Biochemist: The site features a phenylalanine on a target strand, next to a pair of helices. The target is a plasmid stabilization protein from Hymenobacter, possibly just one domain of it, and the binder is an 89-residue minibinder.

Target sequence: MAKITFTLGARDDLHQLHEYLTQTSPAYAERLLDKIISRVDALHQFPQMGWTLPEAPGDQLLRELLEGSYRIIYEVLPNDRILILKIHHTSRPLPDLSQL

Starting binder: MKSPELIRALRELFSRAREDIEENAEEEEFDAETLFEGRRLAKELAAAASPENREAFRSLLRKILYVFFSPADEDDLEELVEVVEELLQ

Structural biologist: That phenylalanine is target F6, whose backbone pairs with the binder's short strand, while the binder's second and third helices lie against the target's helices. Every structure here, and every gain, loss or tie, is computed rather than measured.

Biochemist: What happens with A32Q, R39A and R62Y?

Structural biologist: In the second helix, A32 packs against target I4 and F6, and R39 forms a salt bridge with target D34. In the third, R62 hydrogen-bonds to target H18 and P26. The design ranks far lower than the start, with no reliable placement. Crowding at 32 or losing the salt bridge could be responsible.

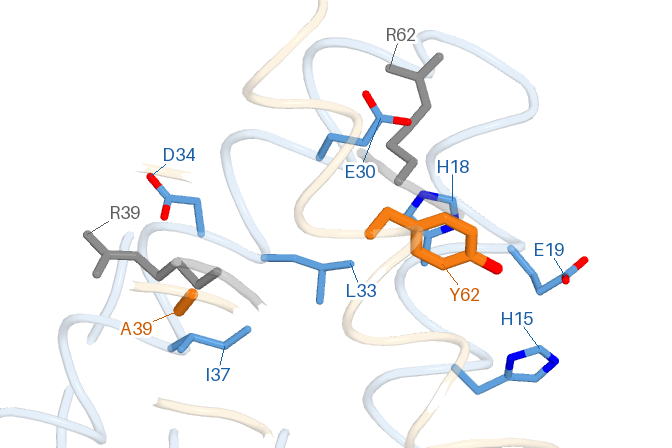
R62Y and R39A near target H18, E30 and D34, with old side chains gray, new ones orange and target residues blue. These views use one predicted model apiece and draw its polar contacts as dashes; only those that persist from model to model count as bonds in the text.

Biochemist: And F36T, R39I and R58F?

Structural biologist: F36, in the second helix, covers target I4, I37, V40, D41 and H44. R39 pairs with target D34, and third-helix R58 with target E30. The modelled interface deteriorates sharply, and the binder's position is uncertain. Removing a broad aromatic contact along with both salt bridges is plausibly too much.

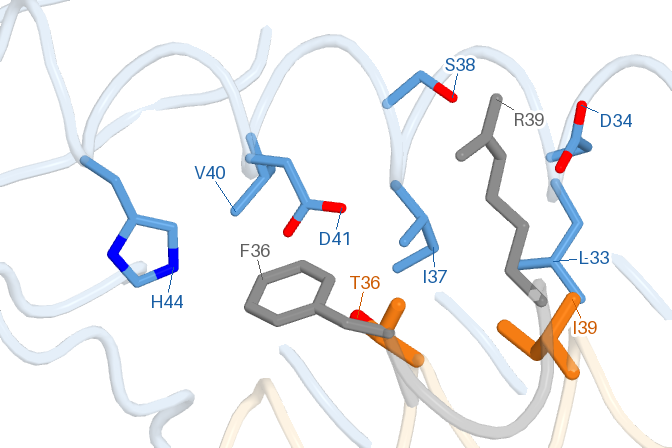
F36T and R39I beside target D34, I37, V40 and H44.

Biochemist: What about E28G with R62L?

Structural biologist: E28, in the loop before the strand, only grazes target F6, T7 and L8. R62 rests on target P26 and bonds to its backbone. This design ranks higher and becomes the current lead. G28 makes a backbone hydrogen bond with target L8, while L62 packs against target T22, P26, A29 and E30. Glycine's flexibility may extend the strand pairing, and leucine may suit that shallow, partly nonpolar patch.

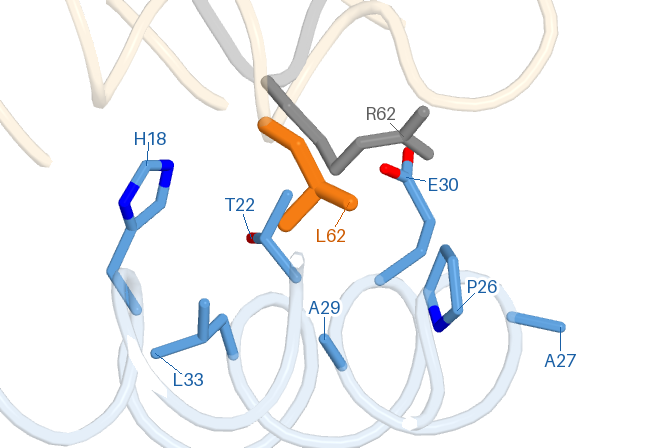
R62L among target H18, T22, P26, A29 and E30.

Biochemist: How do A32R and L65I fare?

Structural biologist: A32 lies against target I4 and F6, and third-helix L65 touches target H18, L33 and I37. The pair is predicted to diminish binding greatly, and no convincing complex emerges. Arginine may be too large where the backbones meet, though isoleucine's branching could also disturb the helix.

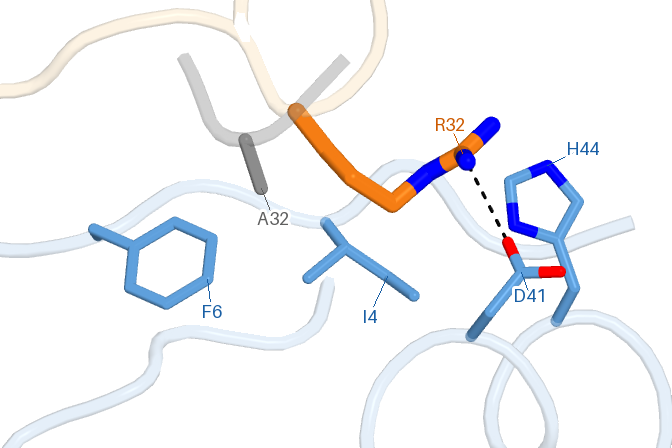
A32R near target I4, F6, D41 and H44.

Biochemist: Take A32S, R39V and L62N.

Structural biologist: A32 adjoins target I4, R39 bonds to both the side chain and backbone of target D34, and L62 covers the patch around target P26. The result is far inferior by the score, with no dependable pose. Valine cannot keep the salt bridge, and the other substitutions put polar groups where nonpolar ones fit, so any could contribute.

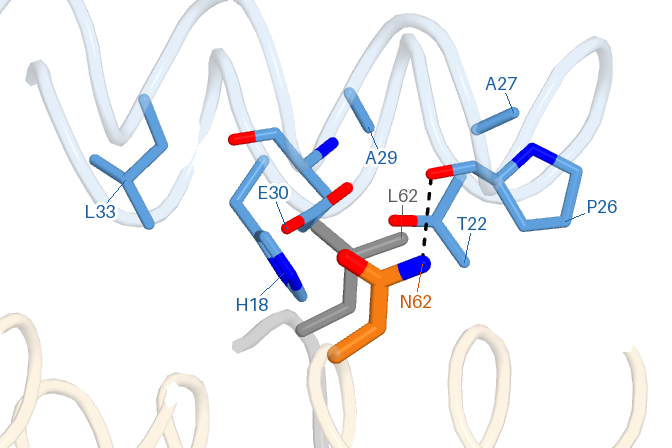
L62N facing target T22, P26, A29 and E30.

Biochemist: What do N24A, Y66R and F69L do?

Structural biologist: N24, in the first helix, has no steady partner. In the third, Y66 touches target H18, and F69 touches target R11, L14, H15 and H18. The modelled interface improves, making this the current lead. A24 brushes target L8, R66 stays on H18, and L69 keeps most of its packing while its backbone bonds to R11. Binder S70 gains target H15, though G28 loses its backbone bond. The smaller leucine may let the helix end settle closer.

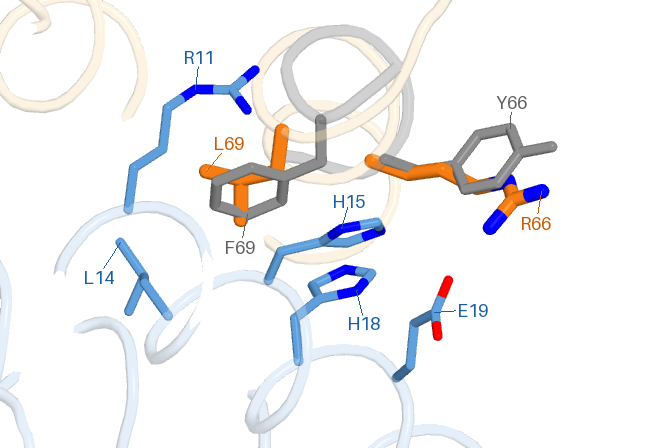
F69L and Y66R alongside target R11, L14, H15 and H18.

Biochemist: And F30V, K43H and L62R?

Structural biologist: F30, on the strand, pairs with target F6 and leans on target R11. Second-helix K43 forms a salt bridge with target D34, and L62 covers target T22, P26, A29 and E30. This design ranks below the current lead. V30 keeps those contacts and H43 hydrogen-bonds to D34, but R62 leaves T22 and A29. Backbone bonds from binder L61, F68 and L69 also vanish, suggesting a less snug third helix.

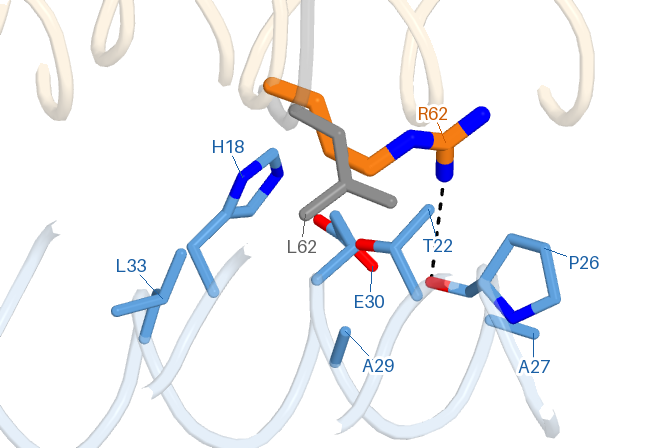
L62R near target T22, P26, A29 and E30.

Biochemist: Suppose we have A17S, L62R and R66G.

Structural biologist: First-helix A17 makes no lasting target contact, L62 sits by target P26, and R66 rests on target H18. Predicted binding drops steeply, and the placement is unreliable. Glycine removes the side chain that meets H18 and may loosen the helix, adding to any cost of arginine at 62.

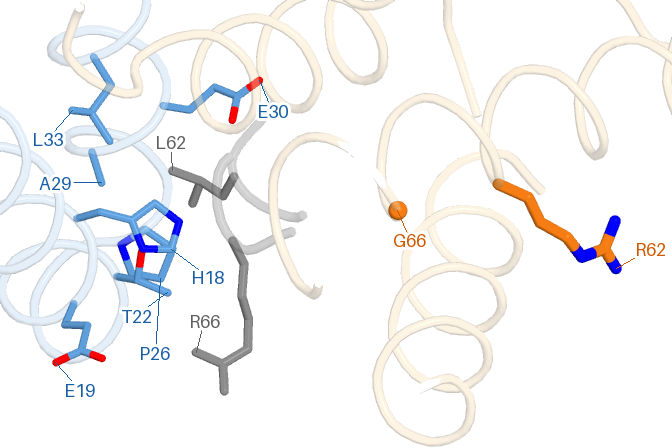
L62R and R66G laid onto the earlier pose, near target H18, T22 and P26.

Biochemist: What about F57M, L60I and S70L?

Structural biologist: In the third helix, F57 has no steady target contact and L60 hardly reaches target E30. S70, in the following loop, touches target H15. The design ranks much lower and finds no trustworthy pose. These sparse contacts do not explain it, though the binder's own packing may suffer.

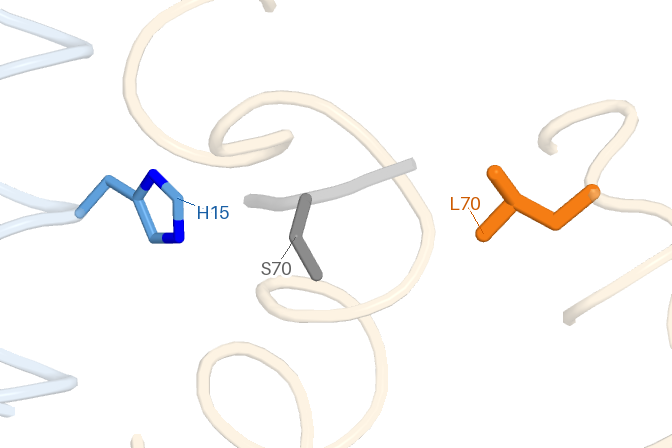
S70L laid onto the earlier pose, beside target H15.

Biochemist: How about A24E, L35E and R39N?

Structural biologist: A24 skims target L8, second-helix L35 packs against target F6, and R39 engages target D34, I37 and S38. The modelled interface deteriorates severely, leaving the arrangement in doubt. A charge against the F6 ring is probably costly, and asparagine lacks arginine's reach and positive charge.

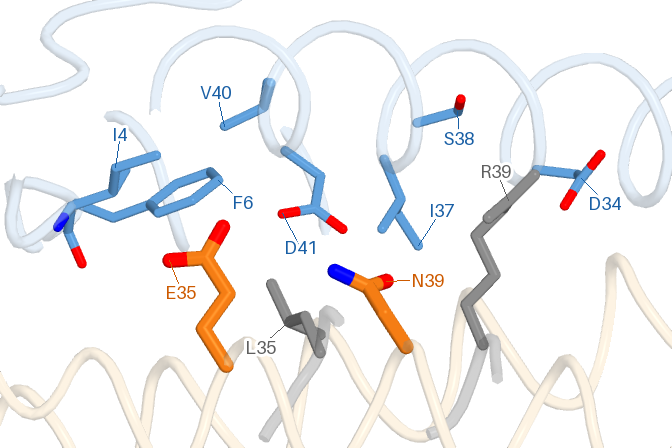
R39N and L35E laid onto the earlier pose, near target F6, D34 and I37.

Biochemist: And E29D, F30M and F68Y?

Structural biologist: Binder E29, on the strand, hydrogen-bonds to target T5 and touches target L83. F30 pairs with target F6, and the backbone of third-helix F68 bonds to target R11. By the score, this is far inferior. M30 and Y68 keep their contacts, but the binder shifts: D29 moves to target T7 and L8, and F36 loses target I4 and H44. Aspartate may be too short to hold T5.

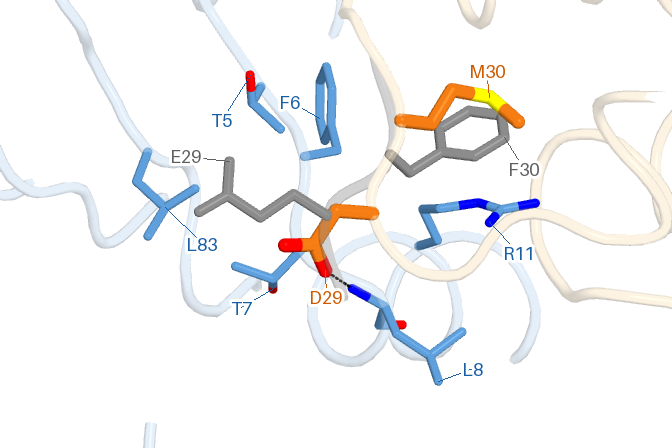
E29D and F30M along target T5, F6, T7, L8 and R11.

Biochemist: What comes of I21F, F30V and K43H?

Structural biologist: First-helix I21 barely reaches target R11, F30 packs against that arginine, and K43 pairs with target D34. The combination is predicted to boost binding and becomes the current lead. F21 now lies against R11, V30 keeps only its backbone pairing with target F6, and H43 hydrogen-bonds to D34. Binder L35 gains target R11 and I37, and G28 regains its bond to target L8. F30V and K43H ranked lower when accompanied by L62R, so perhaps the smaller valine pays off with a ring supplied from 21 and leucine kept at 62.

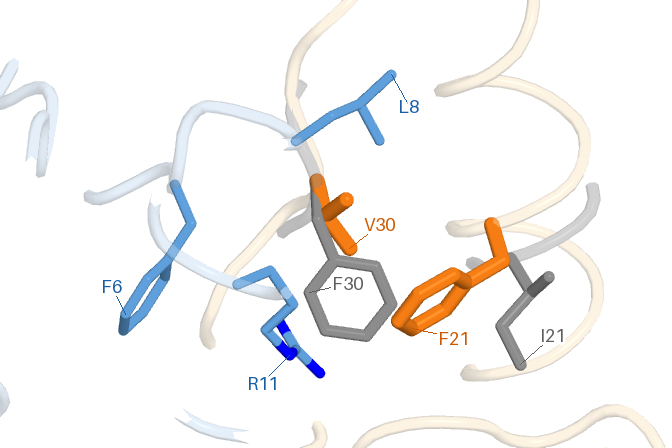
F30V and I21F around target F6, L8 and R11.

Biochemist: Consider A24Q, V30Y and L62I.

Structural biologist: A24 grazes target L8, V30 pairs with target F6, and L62 touches target P26, A29 and E30. The design falls far below the current lead in rank. Q24 brushes target R11, Y30 packs against L8 and R11, and I62 adds packing on target H18 and T22, while binder L35 loses R11. Tyrosine may crowd the space beside binder F21, but the contacts hardly explain so large a drop.

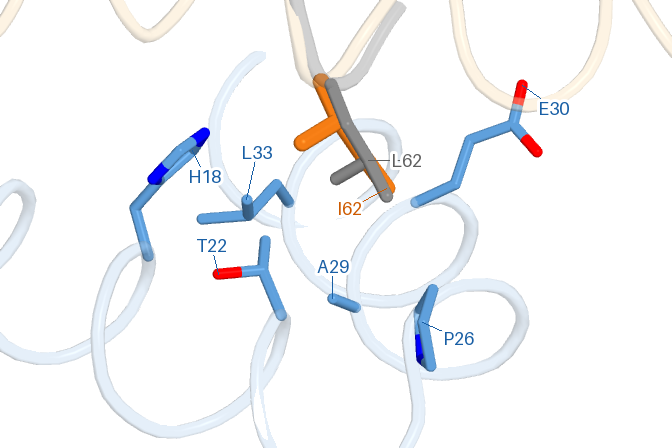
L62I among target H18, T22, P26, A29 and E30.

Biochemist: What about G28Q, E29L and F36S?

Structural biologist: G28 bonds to the backbone of target L8, binder E29 to target T5, and F36 spans the surface from target I4 to H44. These substitutions are predicted to diminish binding drastically, and no clear pose remains. Serine probably leaves that nonpolar surface bare, while the others may weaken the strand pairing.

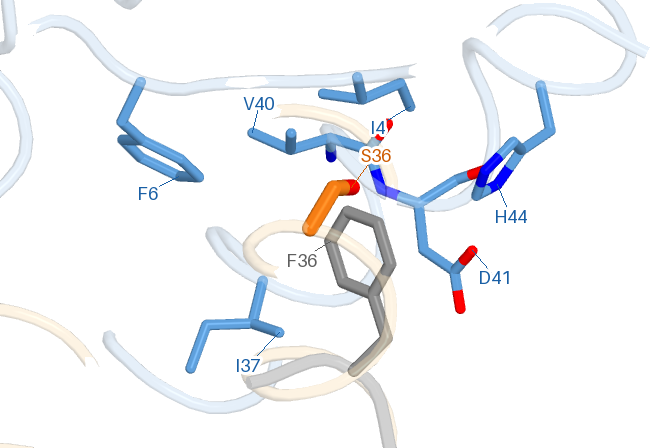
F36S laid onto the earlier pose, facing target I4, I37, V40 and H44.

Biochemist: And V30I, L62R and S70T?

Structural biologist: V30 pairs with target F6, L62 packs against target P26, A29 and E30, and S70 touches target H15. This one is inferior by the score. I30 adds packing on target F6 and R11, and T70 keeps H15. R62 reaches target T22 and bonds to the P26 backbone but again misses A29, which hints that compact nonpolar packing matters more there.

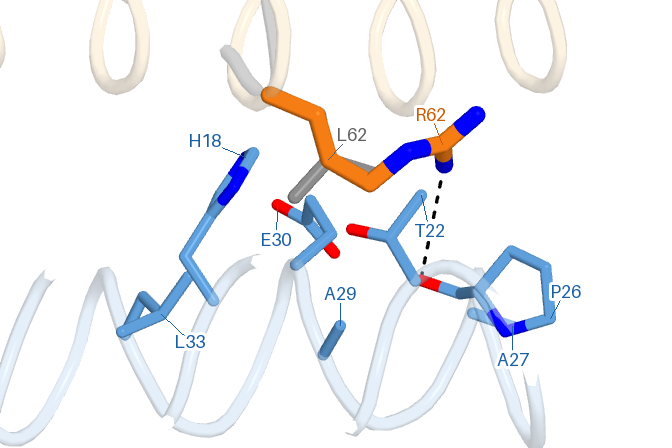
L62R beside target T22, P26, A29 and E30.

Biochemist: How do L35M, L62Y and L69Q compare?

Structural biologist: L35 touches target F6, R11 and I37, L62 occupies the patch by target P26, and L69 covers target L14, H15 and H18. The modelled interface deteriorates markedly. M35 loses R11, Y62 swings away to hydrogen-bond with target H15 and E19, and Q69 bonds to H15 but leaves L14 and H18. The new polar contacts apparently fail to repay the lost packing.

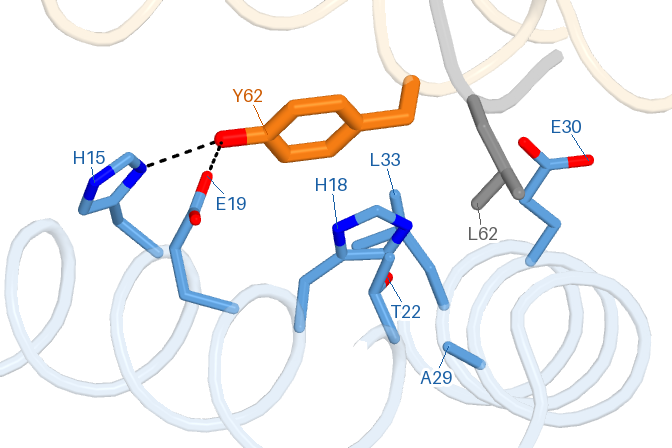
L62Y near target H15, H18, E19 and A29.

Biochemist: What happens with E29N, R66K and L69V?

Structural biologist: Binder E29 contacts target T5 and L83, R66 lies on target H18, and L69 reaches target L14, H15 and H18. The design ranks far lower, without a credible placement. The substitutions look mild, but each shortens a contacting side chain, so lost reach is a plausible cause.

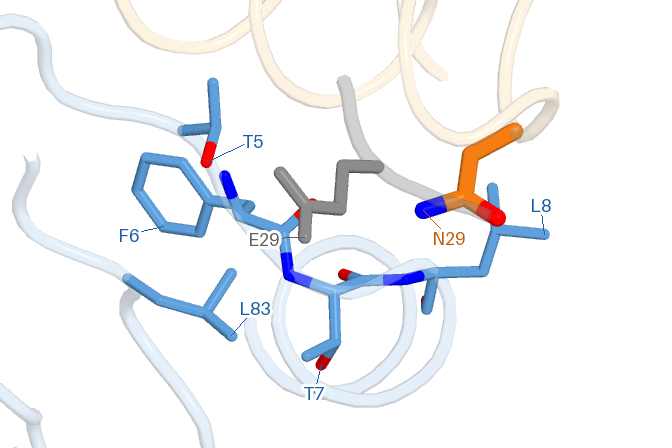
E29N laid onto the earlier pose, near target T5, T7 and L83.

Biochemist: And F36M, L65K and L69A?

Structural biologist: F36 covers target I4, I37 and V40, L65 meets target L33 and I37, and L69 meets target L14. Predicted binding falls heavily, and the complex is poorly defined. The likely problem is shrinking nonpolar anchors while placing a charge against the target's hydrophobic face.

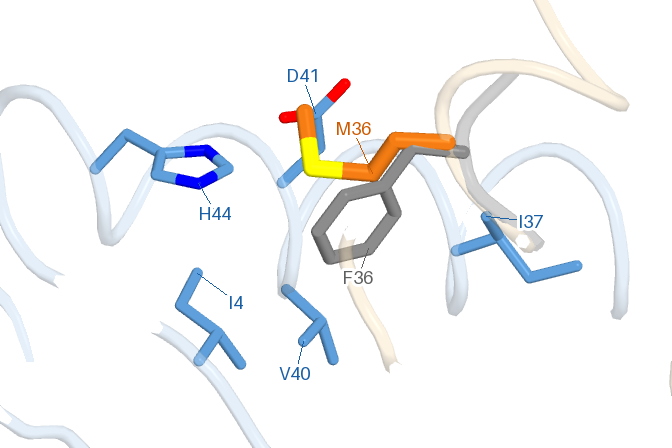
F36M laid onto the earlier pose, against target I4, I37, V40 and H44.

Biochemist: What about F21R, L62F and R66M?

Structural biologist: F21 packs against target R11, L62 against target P26, A29 and E30, and R66 against target H18. The outcome is much inferior by the score. R21 scarcely touches R11, F62 gains H18 but leaves P26 and A29, and M66 moves to target H15. Like charges may repel at R11, and a ring seems to fit position 62 poorly.

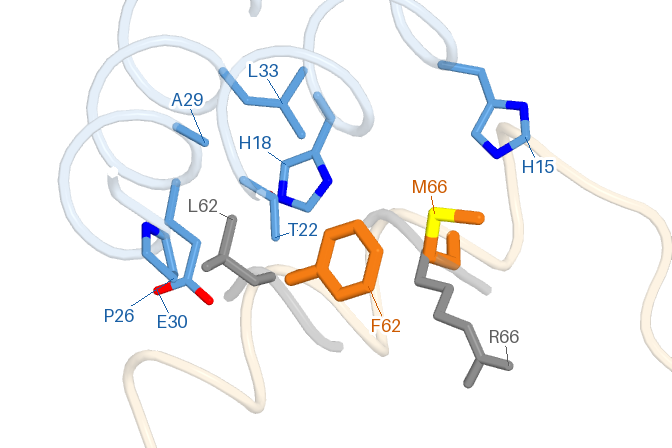
L62F and R66M near target H15, H18, P26 and E30.

Biochemist: Which design ranks highest overall?

Structural biologist: The one carrying I21F, N24A, E28G, F30V, K43H, R62L, Y66R and F69L. It ranks far above the start, with a confidently predicted interface.

Final binder: MKSPELIRALRELFSRAREDFEEAAEEGEVDAETLFEGRRLAHELAAAASPENREAFRSLLLKILRVFLSPADEDDLEELVEVVEELLQ

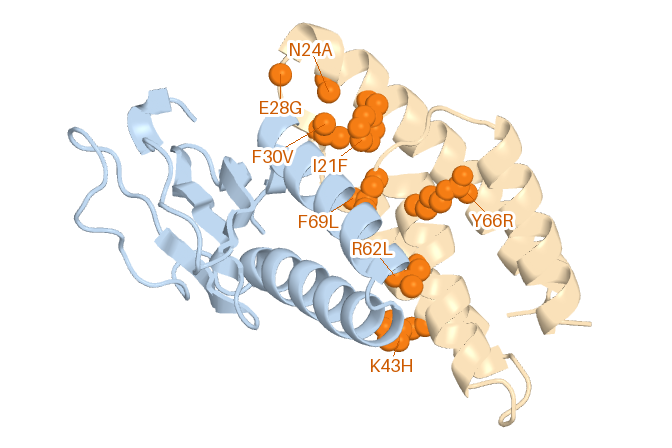
The final complex, with the target pale blue, the binder pale orange and side chains that differ from the start as orange spheres.

Biochemist: So what does this target want from a binder?

Structural biologist: Substitutions always come in groups here, so individual preferences are inferences. The predictions favor backbone pairing with target I4, F6 and L8, supported by glycine at binder 28, valine at 30 and alanine at 32, with glutamate at 29 reaching target T5. They favor an aromatic ring at 21 against target R11, leucine at 35 against target F6, and phenylalanine at 36 over target I4, I37 and V40.

Along the third helix, they favor leucines at 62, 65 and 69, covering target P26 and A29, L33 and I37, and L14 and H18 respectively. Polar support comes from binder R39 and H43 at target D34, with R66 resting on target H18.

Designs rank lower when they enlarge 32, shorten 29, lose the ring at 36 or the arginine at 39, or put charged or polar groups in place of the leucines. Aromatic rings at 62 also accompany lower ranks, even when they bring new contacts.